# Editing an antibody against a Hyphomicrobiales addiction module antidote protein

Target sequence: MAIETTPWEGTELLTSDEAIQAYLEIAFEDGDTKDIAMALGNIAKAKGMTHVAKEAGITREALYKSLSEKGDPKLSTLLGVMKALGLQLTVTPAHEAA

Starting antibody Fv: VH: EVQLVESGGGLVQPGGSLRLSCAASGFTEIGLHSNWVRQAPGKGLEWVANINTLFGTIYYVDSVRGRFTISRDNAKNSLYLQMNSLRAEDTAVYYCARRVRGEDEKGIRYHYYWGQGTLVTVSS VL: DIQMTQSPSTLSASVGDRVTITCRASQSIYNNLAWYQQKPRKAPKLLIYKASTLQSGVPSRFSGSGSGTEFTLTISSLQPDDFATYYCQQRRYGYSTFGGGTKVEIK

Co-folded model of the target and the binder:
Amino acid sequence: MAIETTPWEGTELLTSDEAIQAYLEIAFEDGDTKDIAMALGNIAKAKGMTHVAKEAGITREALYKSLSEKGDPKLSTLLGVMKALGLQLTVTPAHEAA
Amino acid sequence: EVQLVESGGGLVQPGGSLRLSCAASGFTEIGLHSNWVRQAPGKGLEWVANINTLFGTIYYVDSVRGRFTISRDNAKNSLYLQMNSLRAEDTAVYYCARRVRGEDEKGIRYHYYWGQGTLVTVSS
Amino acid sequence: DIQMTQSPSTLSASVGDRVTITCRASQSIYNNLAWYQQKPRKAPKLLIYKASTLQSGVPSRFSGSGSGTEFTLTISSLQPDDFATYYCQQRRYGYSTFGGGTKVEIK
């Protein structure tokens, strides 16, 4: 996957399901909890915060708080947001090839 | 071709302000982290601030929190460090450093780049 | 806050020697450790990231090992170009901290 190095602003590159999936994969691969919360928040903004909150079964305000830089979403919130995005979690072995 | 160039260093009195800039050019891969790292004369490396250029998260070392502000201008591919309330202890060479993520047929790779630094001197 | 303790601070060695530098984190950083080489008046150069992954273009005599809280940089056979100062850096969180550095000097 070739990704442009031009500065990225918020949600402007999150215009396709493929781009959103790749963005989120980087967040889980490389990010800490704060990064992951922010990444999901950016995706939710791109998809519409009200729509995502409704499908996740929480208020828009709760979603915003959970998916902010200071947020630490509950597992149920994470799973609800993933379902709203049409995504599911899977596991693969962690492997550090040299 | 890939280049990070810092600017904005100079001599300033204690309590003063400076704005450092880091211009990036030649990058074709996605940026992950943009950092400011400093080195006082004769001393070791000290990380100062980070912005995750993909997600927007920001971190500072405690000694500069509240005085320094890291920011970026995506249109100009530039990183900034606004330094206020400068102290003698802030005297250092300031480096801009960037980690980018690439992918090729062998998998995911990270590339790390550093500028050559800009000197900030805080003295009466 | 994660403290990085690097040892030794200075090391004297001869060309051909096996050199070992250690770095200890105050809490687990898993494999989120990088090693840098720095020569006077030059920007640092990344040698190793993710504790053991060699950066492109770095000679194979450099290797990294460890996980959790204990990490080692090894130079299997010291070369004249390797006399420099070495730093470890933890990268587990969005903030970073460096070790105090190890100056490798000619014996």
């Amino acid at each position: 996957m070739a990704i442009e190095t031009t500065p990225w602003e918020g949600t402007e590159l999150l215009t396709s399901d493929e781009a959103i999936q790749a963005y989120l994969e980087i967040a889980f691969e490389d990010g800490d909890t704060k990064d992951i919360a922010m990444a999901l928040g950016n995706i939710a903004k791109a998809k519409g915060m009200t729509h995502v909150a409704k499908e996740a079964g929480i208020t828009r305000e709760a979603l915003y708080k959970s998916l902010s830089e200071k947020g630490d979403p509950k597992l149920s919130t994470l799973l609800g947001v993933m379902k709203a995005l049409g995504l599911q979690l899977t596991v693969t072995p962690a492997h550090e090839a040299a | 071709e890939v280049q990070l160039v810092e600017s904005g260093g100079g001599l300033v009195q204690p309590g003063g302000s400076l704005r450092l800039s880091c211009a990036a050019s030649g990058f074709t891969e996605i940026g992950l982290h943009s950092n400011w790292v400093r080195q006082a004369p004769g001393k070791g490396l000290e990380w100062v601030a980070n912005i995750n250029t993909l997600f927007g998260t920001i971190y500072y070392v405690d000694s500069v929190r509240g005085r320094f502000t890291i920011s970026r201008d995506n249109a100009k591919n530039s990183l900034y460090l606004q330094m206020n309330s400068l102290r003698a202890e802030d005297t250092a060479v300031y480096y801009c450093a960037r980690r980018v993520r690439g992918e090729d047929e062998k998998g995911i790779r990270y590339h790390y780049y550093w500028g050559q630094g800009t000197l900030v001197t805080v003295s009466s | 806050d994660i403290q990085m303790t690097q040892s030794p601070s200075t090391l004297s060695a001869s060309v051909g020697d096996r050199v070992t530098i250690t770095c200890r984190a105050s809490q687990s950083i898993y494999n989120n450790l990088a090693w840098y080489q720095q020569k006077p008046r030059k920007a640092p150069k990344l040698l190793i990231y993710k504790a053991s992954t060699l950066q492109s273009g770095v000679p194979s005599r450099f290797s990294g090992s460890g996980s959790g809280t204990e990490f080692t940089l090894t130079i299997s056979s010291l070369q004249p170009d390797d006399f420099a100062t070495y730093y470890c850096q933890q990268r587990r969180y969005g903030y970073s901290t460096f070790g105090g550095g190890t100056k490798v000097e000619i014996k």

Antibody residues are marked HC (heavy chain) or LC (light chain) and numbered sequentially along each chain. Unmarked residues belong to the target.

The site is mostly helical. Initially, HC Phe55 rests against Tyr23, Ile26, Ala27, Asp35 and Ala39, a largely hydrophobic patch. Nearby, acidic Glu29 and Asp30 form salt bridges with HC Arg101 and HC Arg99, respectively. All structures and outcomes come from comparing computed models, not from measurement.

## HC threonine 57 to isoleucine

What does a larger, nonpolar side chain do here in CDR-H2?

Prediction: Binding is expected to fall sharply. The threonine touches Lys34 and Met38 and hydrogen-bonds to Asp35. The mutant has no reliable pose, perhaps because isoleucine adds bulk while removing that bond.

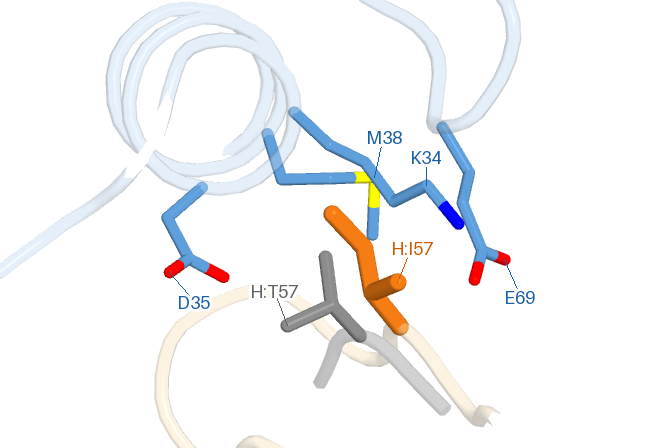
HC threonine 57 (gray) to isoleucine (orange), overlaid on the earlier pose, with target Lys34, Asp35 and Met38 in blue. These views use one predicted model apiece and draw its polar contacts as dashes; the text follows the consensus of the predictions, so the two can differ.

## HC threonine 53 to leucine

How does a similar edit fare earlier in CDR-H2?

Prediction: It is predicted to boost binding, and this mutant becomes the incumbent. Both side chains only graze Trp8, so the benefit seems indirect: the pose shifts, bringing HC Arg72 against Trp8 and HC Arg101 into a salt bridge with Asp30.

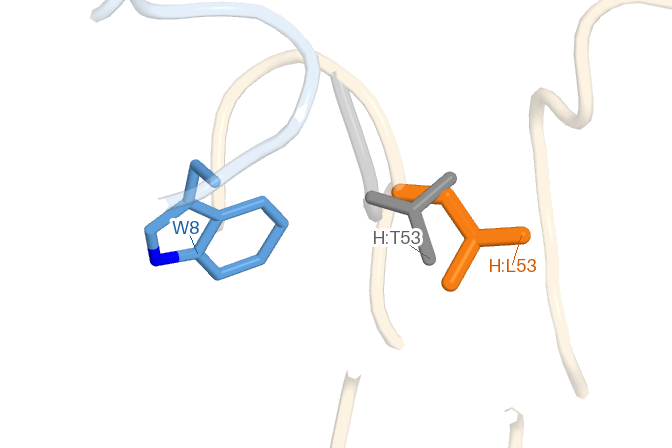
HC threonine 53 to leucine, beside Trp8.

## HC isoleucine 108 to arginine

What if CDR-H3 gains a positive charge?

Prediction: Modelled binding is greatly reduced. The isoleucine brushes Glu29, which arginine could in principle pair with, yet no dependable pose emerges. The contacts do not explain why.

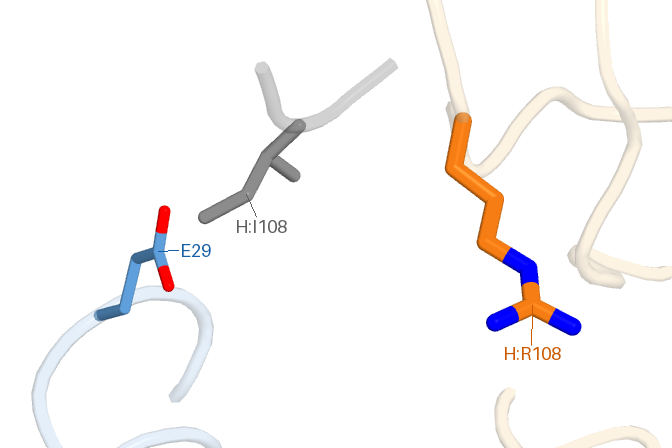
HC isoleucine 108 to arginine, overlaid on the earlier pose near Glu29.

## HC isoleucine 30 to valine, leucine 53 to threonine and glycine 56 to alanine

What follows from these CDR-H1 and CDR-H2 edits?

Prediction: They are predicted to diminish binding severely, leaving the pose uncertain. The replaced residues lightly touch Ile26, Trp8 or Met38. Undoing HC Leu53 may contribute, but the effects cannot be separated.

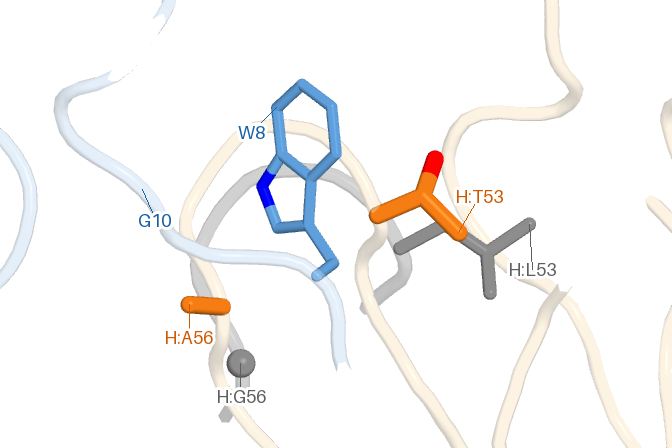
HC glycine 56 to alanine and leucine 53 to threonine, near Trp8 and Gly10.

## HC tyrosine 59 to arginine and arginine 101 to lysine

How do these basic replacements in CDR-H2 and CDR-H3 fare?

Prediction: Computed binding is about unchanged, so the incumbent stays. HC position 59 trades an Asp32 hydrogen bond and Lys34 packing for salt bridges to Asp32 and Asp35. HC Lys101 loses arginine's bridges to Glu29 and Asp30, possibly cancelling the gain.

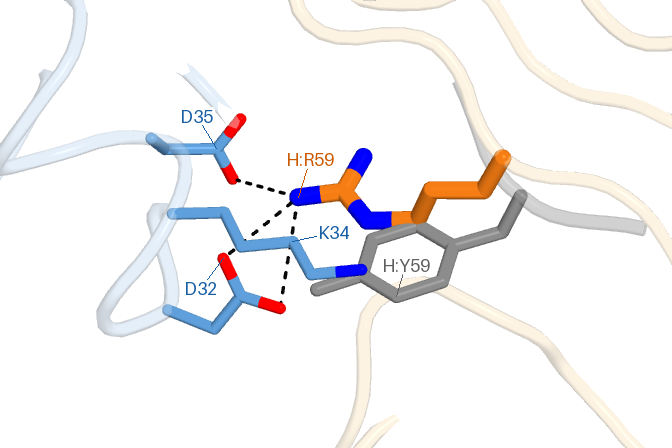
HC tyrosine 59 to arginine, with Asp32, Lys34 and Asp35.

## HC leucine 53 to arginine and arginine 101 to tyrosine

What if a charge moves from CDR-H3 to CDR-H2?

Prediction: Expected binding drops steeply, with no trustworthy pose. Tyrosine cannot reproduce the salt bridges to Glu29 and Asp30, though arginine near Trp8 may also be responsible.

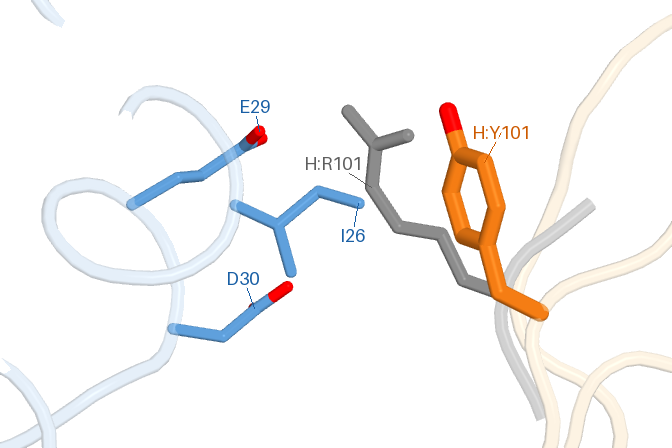
HC arginine 101 to tyrosine, overlaid on the earlier pose near Ile26, Glu29 and Asp30.

## HC glycine 56 to proline; LC serine 52 to glycine

What does altering backbone flexibility in CDR-H2 and CDR-L2 do?

Prediction: Modelled binding is far weaker and the pose unresolved. HC Gly56 skims Trp8 and Met38, while LC Ser52 makes no lasting contact. Both mutants replacing this glycine fare badly, suggesting the loop needs its smallness or flexibility.

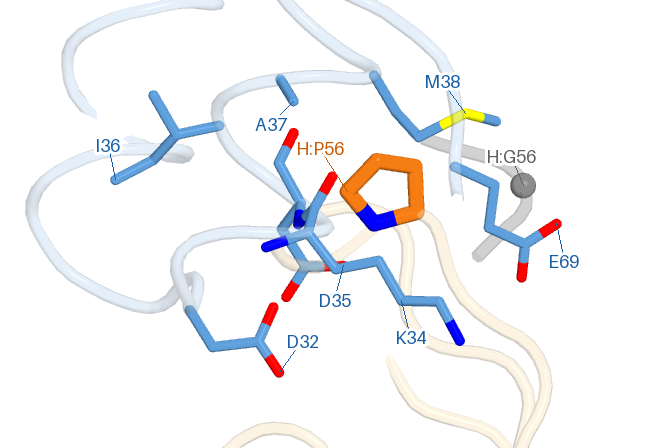
HC glycine 56 to proline, overlaid on the earlier pose near Asp35 and Met38.

## HC phenylalanine 55 to tyrosine and tyrosine 110 to phenylalanine

What if CDR-H2 gains a hydroxyl and CDR-H3 loses one?

Prediction: The pair is predicted to diminish binding. In a different pose, HC Tyr55 leaves the hydrophobic patch, hydrogen-bonding to Asp35 and touching Met38. HC Phe110 loses the Asp30 hydrogen bond and lies against Glu25, Ile26 and Glu29. Either edit could be the cause.

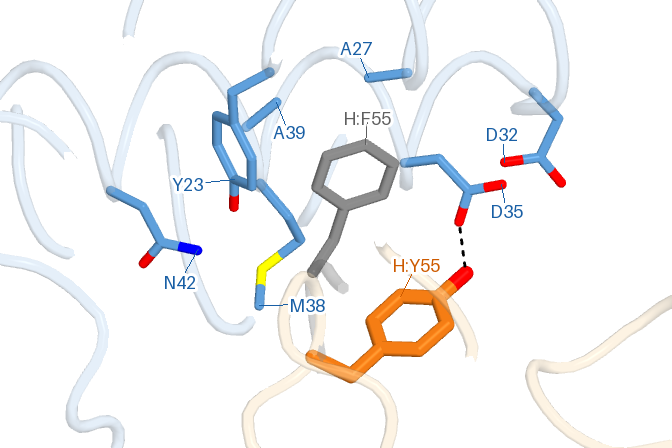
HC phenylalanine 55 to tyrosine, with Tyr23, Asp35 and Met38.

## HC tyrosine 110 to valine; LC tyrosine 93 to glycine

What if both CDR3 loops shed a ring?

Prediction: Computed binding holds roughly level, and the incumbent remains. HC Val110 gives up tyrosine's Asp30 contacts, while LC position 93 still grazes Asp32. A new hydrogen bond from HC Asn52 to Asp35 may compensate.

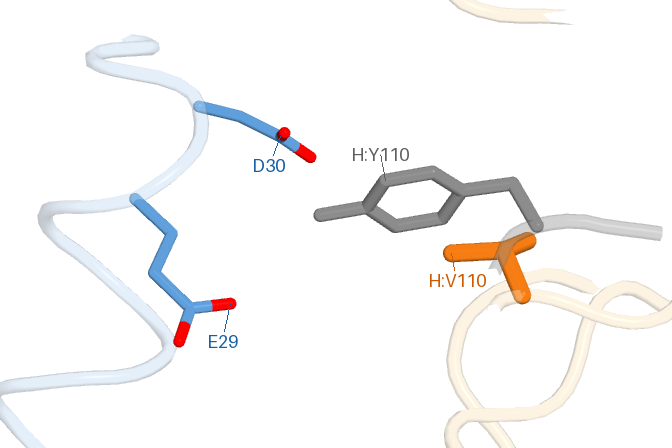
HC tyrosine 110 to valine, near Glu29 and Asp30.

## HC arginine 99 to alanine

How much does this CDR-H3 charge matter?

Prediction: Modelled binding is essentially unchanged, and the edit is not kept. The Asp30 salt bridge disappears, but in a shifted pose HC Thr57 meets Met38 and HC Tyr59 hydrogen-bonds to Asp35, perhaps offsetting the loss.

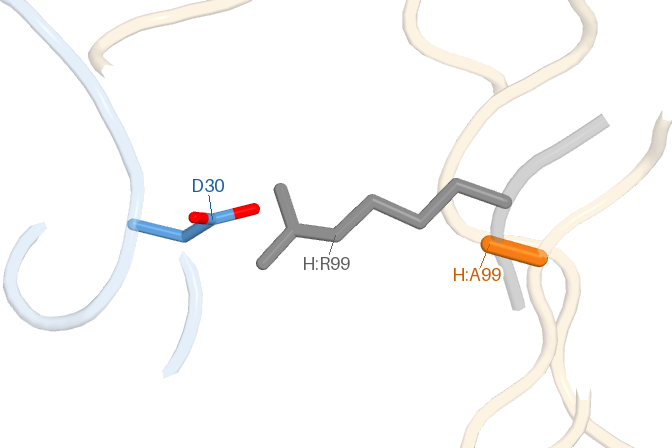
HC arginine 99 to alanine, beside Asp30.

## HC phenylalanine 55 to tryptophan and threonine 57 to valine; LC serine 52 to asparagine

How does this mutant, with its larger CDR-H2 ring, compare?

Prediction: Expected binding is sharply reduced, without a settled pose. Tryptophan may crowd the patch around Ala27 and Ala39, and valine cannot hydrogen-bond to Asp35 as threonine does.

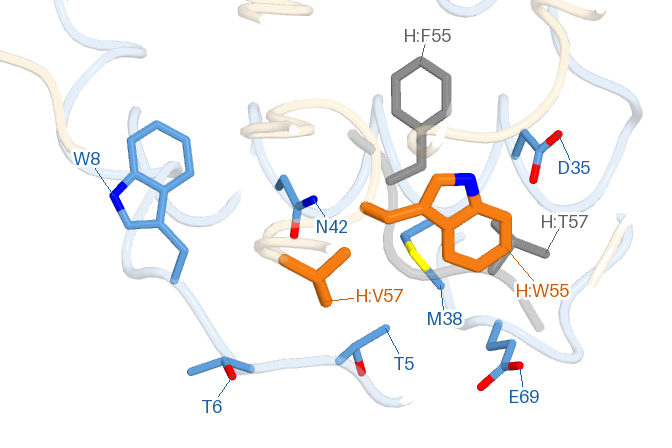
HC phenylalanine 55 to tryptophan and threonine 57 to valine, near Trp8, Asp35 and Met38.

## HC phenylalanine 55 to methionine and arginine 101 to histidine; LC serine 52 to alanine

What happens when these three loops change together?

Prediction: The edits are predicted to diminish binding greatly, and no credible pose forms. They remove both the ring on the hydrophobic patch and the arginine bridging Glu29 and Asp30.

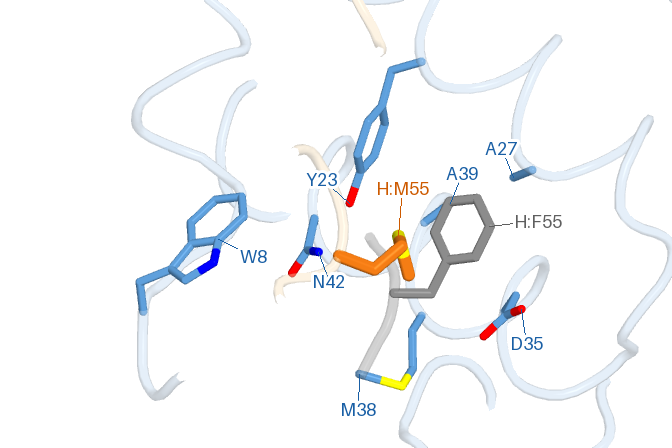
HC phenylalanine 55 to methionine, with Tyr23, Ala27 and Met38.

## HC phenylalanine 55 to methionine

What does this edit do alone?

Prediction: Computed binding is reduced, though less severely, and the pose remains uncertain. Methionine is hydrophobic too, so the patch around Tyr23 and Ile26 probably prefers phenylalanine's flat, rigid shape.

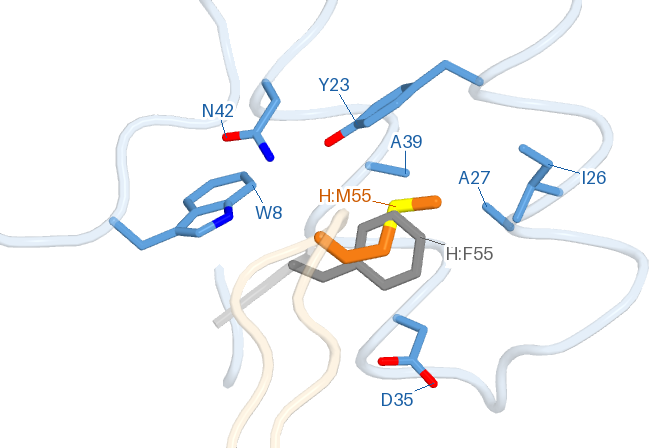
HC phenylalanine 55 to methionine, with Tyr23, Ile26 and Ala39.

## HC phenylalanine 55 to leucine and isoleucine 58 to leucine

How do two new leucines suit CDR-H2?

Prediction: Modelled binding falls heavily, with no convincing pose. Leucine may underfill the ring's space, or the second edit may disturb HC Ile58's backbone hydrogen bonds to Lys34 and Glu69.

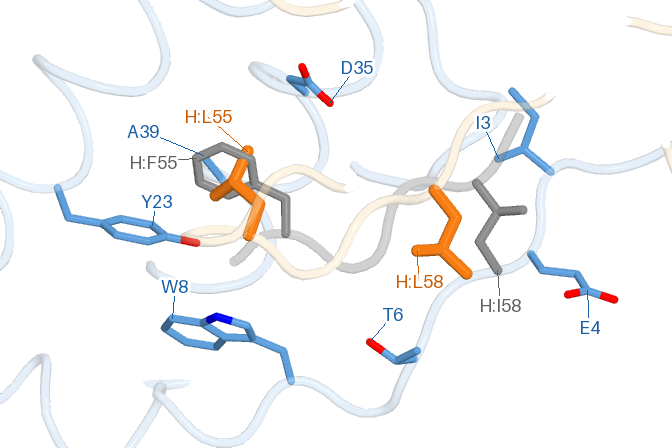
HC phenylalanine 55 and isoleucine 58 to leucine, near Trp8, Tyr23 and Asp35.

## HC serine 34 to alanine and threonine 57 to alanine; LC tyrosine 93 to aspartate

What do two alanines and an acid in CDR-L3 bring?

Prediction: Predicted binding is improved, making this mutant the incumbent. HC position 34 stays off the target, and HC Ala57 keeps Lys34 packing but loses the Asp35 hydrogen bond. LC Asp93 gains a backbone hydrogen bond to Asp32, despite their like charges. As the pose shifts, HC Asn52 and HC Tyr59 bond to Asp35, and HC His33 to Asp30. No single edit can be credited.

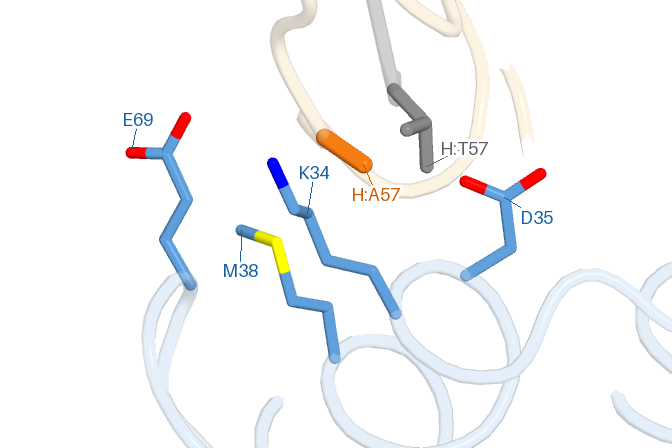
HC threonine 57 to alanine, with Lys34, Asp35 and Met38.

## HC glycine 26 to alanine, alanine 57 to threonine and arginine 99 to lysine

What if threonine returns alongside CDR-H1 and CDR-H3 edits?

Prediction: Expected binding is reduced. HC Thr57 regains its Asp35 bond, HC Lys99 preserves the Asp30 bridge, and HC Ala26 makes no stable contact. The cost may lie elsewhere, since HC Asn52 loses Asp35, HC Leu54 its Tyr23 packing and HC Ile58 its Lys34 bond.

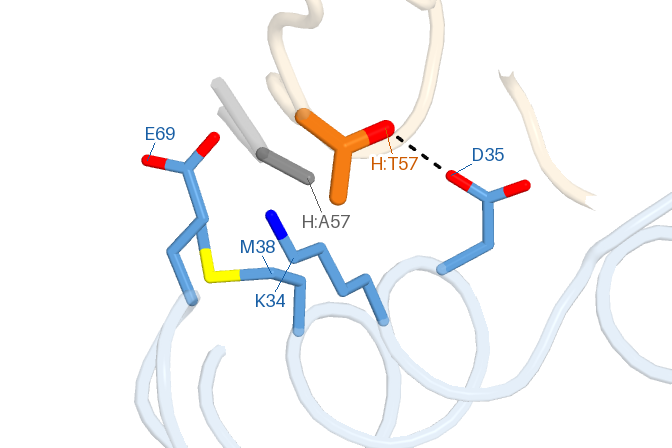
HC alanine 57 to threonine, with Lys34, Asp35 and Met38.

## HC histidine 33 to lysine; LC tyrosine 49 to asparagine

How does a CDR-H1 charge combine with a framework edit?

Prediction: Together they are predicted to boost binding, and both carry forward. HC Lys33 loses histidine's Asp30 hydrogen bond and merely brushes Asp35, while LC position 49 remains out of contact. The gain may come from a shifted pose that brings HC Arg109 against Glu29, HC Arg72 against Trp8 and HC Tyr59 into a bond with Asp32.

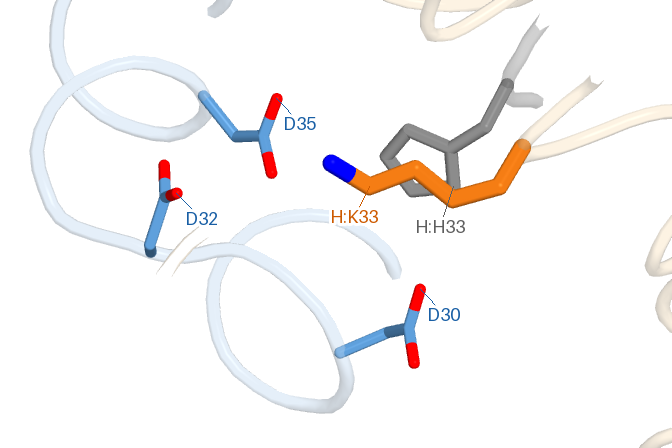
HC histidine 33 to lysine, near Asp30, Asp32 and Asp35.

## HC isoleucine 58 to leucine

What does moving a side-chain branch in CDR-H2 do?

Prediction: It is predicted to diminish binding. The backbone hydrogen bond to Lys34 survives, but the one to Glu69 goes, as does HC Tyr59's bond to Asp32. New salt bridges from HC Lys33 to Asp32 and Asp35 apparently cannot compensate.

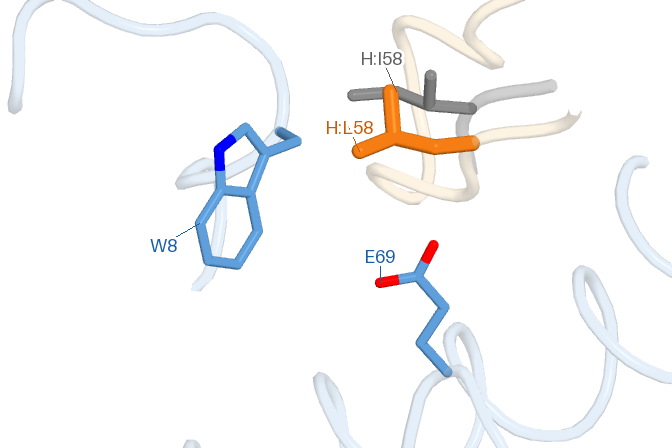
HC isoleucine 58 to leucine, near Trp8 and Glu69.

## What does this target want from a binder?

The best design carries HC Lys33, HC Ala34, HC Leu53, HC Ala57, LC Asn49 and LC Asp93. Its predicted binding is greatly improved over the start, with moderate confidence in the modelled interface.

Final sequence: VH: EVQLVESGGGLVQPGGSLRLSCAASGFTEIGLKANWVRQAPGKGLEWVANINLLFGAIYYVDSVRGRFTISRDNAKNSLYLQMNSLRAEDTAVYYCARRVRGEDEKGIRYHYYWGQGTLVTVSS VL: DIQMTQSPSTLSASVGDRVTITCRASQSIYNNLAWYQQKPRKAPKLLINKASTLQSGVPSRFSGSGSGTEFTLTISSLQPDDFATYYCQQRRDGYSTFGGGTKVEIK

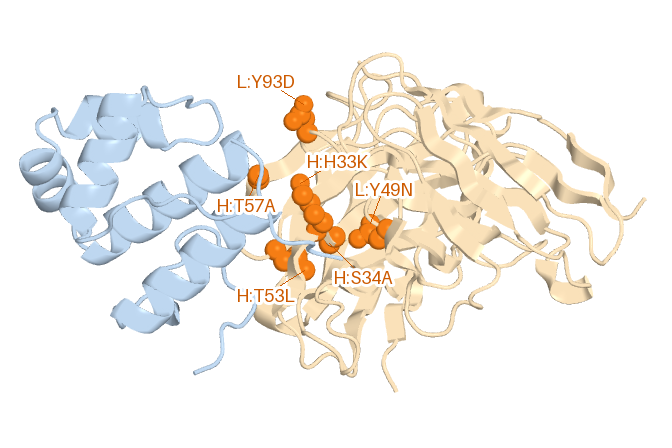
The final complex, with the target pale blue, the antibody pale orange and changed side chains as orange spheres.

The predictions favor an interface built around CDR-H2: HC Phe55 and HC Leu54 on the hydrophobic patch, flexible HC Gly56, a small residue at HC 57, and HC Ile58 making backbone hydrogen bonds to Lys34 and Glu69. Leucine beats threonine at HC 53. Along the acidic stretch, HC Arg101 and HC Arg109 pair with Glu29, whereas the Asp30 contacts of HC Arg99 and HC Tyr110 appear replaceable.

They disfavor replacing HC Phe55 or HC Gly56, and placing larger nonpolar residues at HC 57, leucine at HC 58 or arginine at HC 108. Extra salt bridges do not guarantee better predicted binding, and every gain here accompanies a shift in pose, so judge each edit across the whole interface.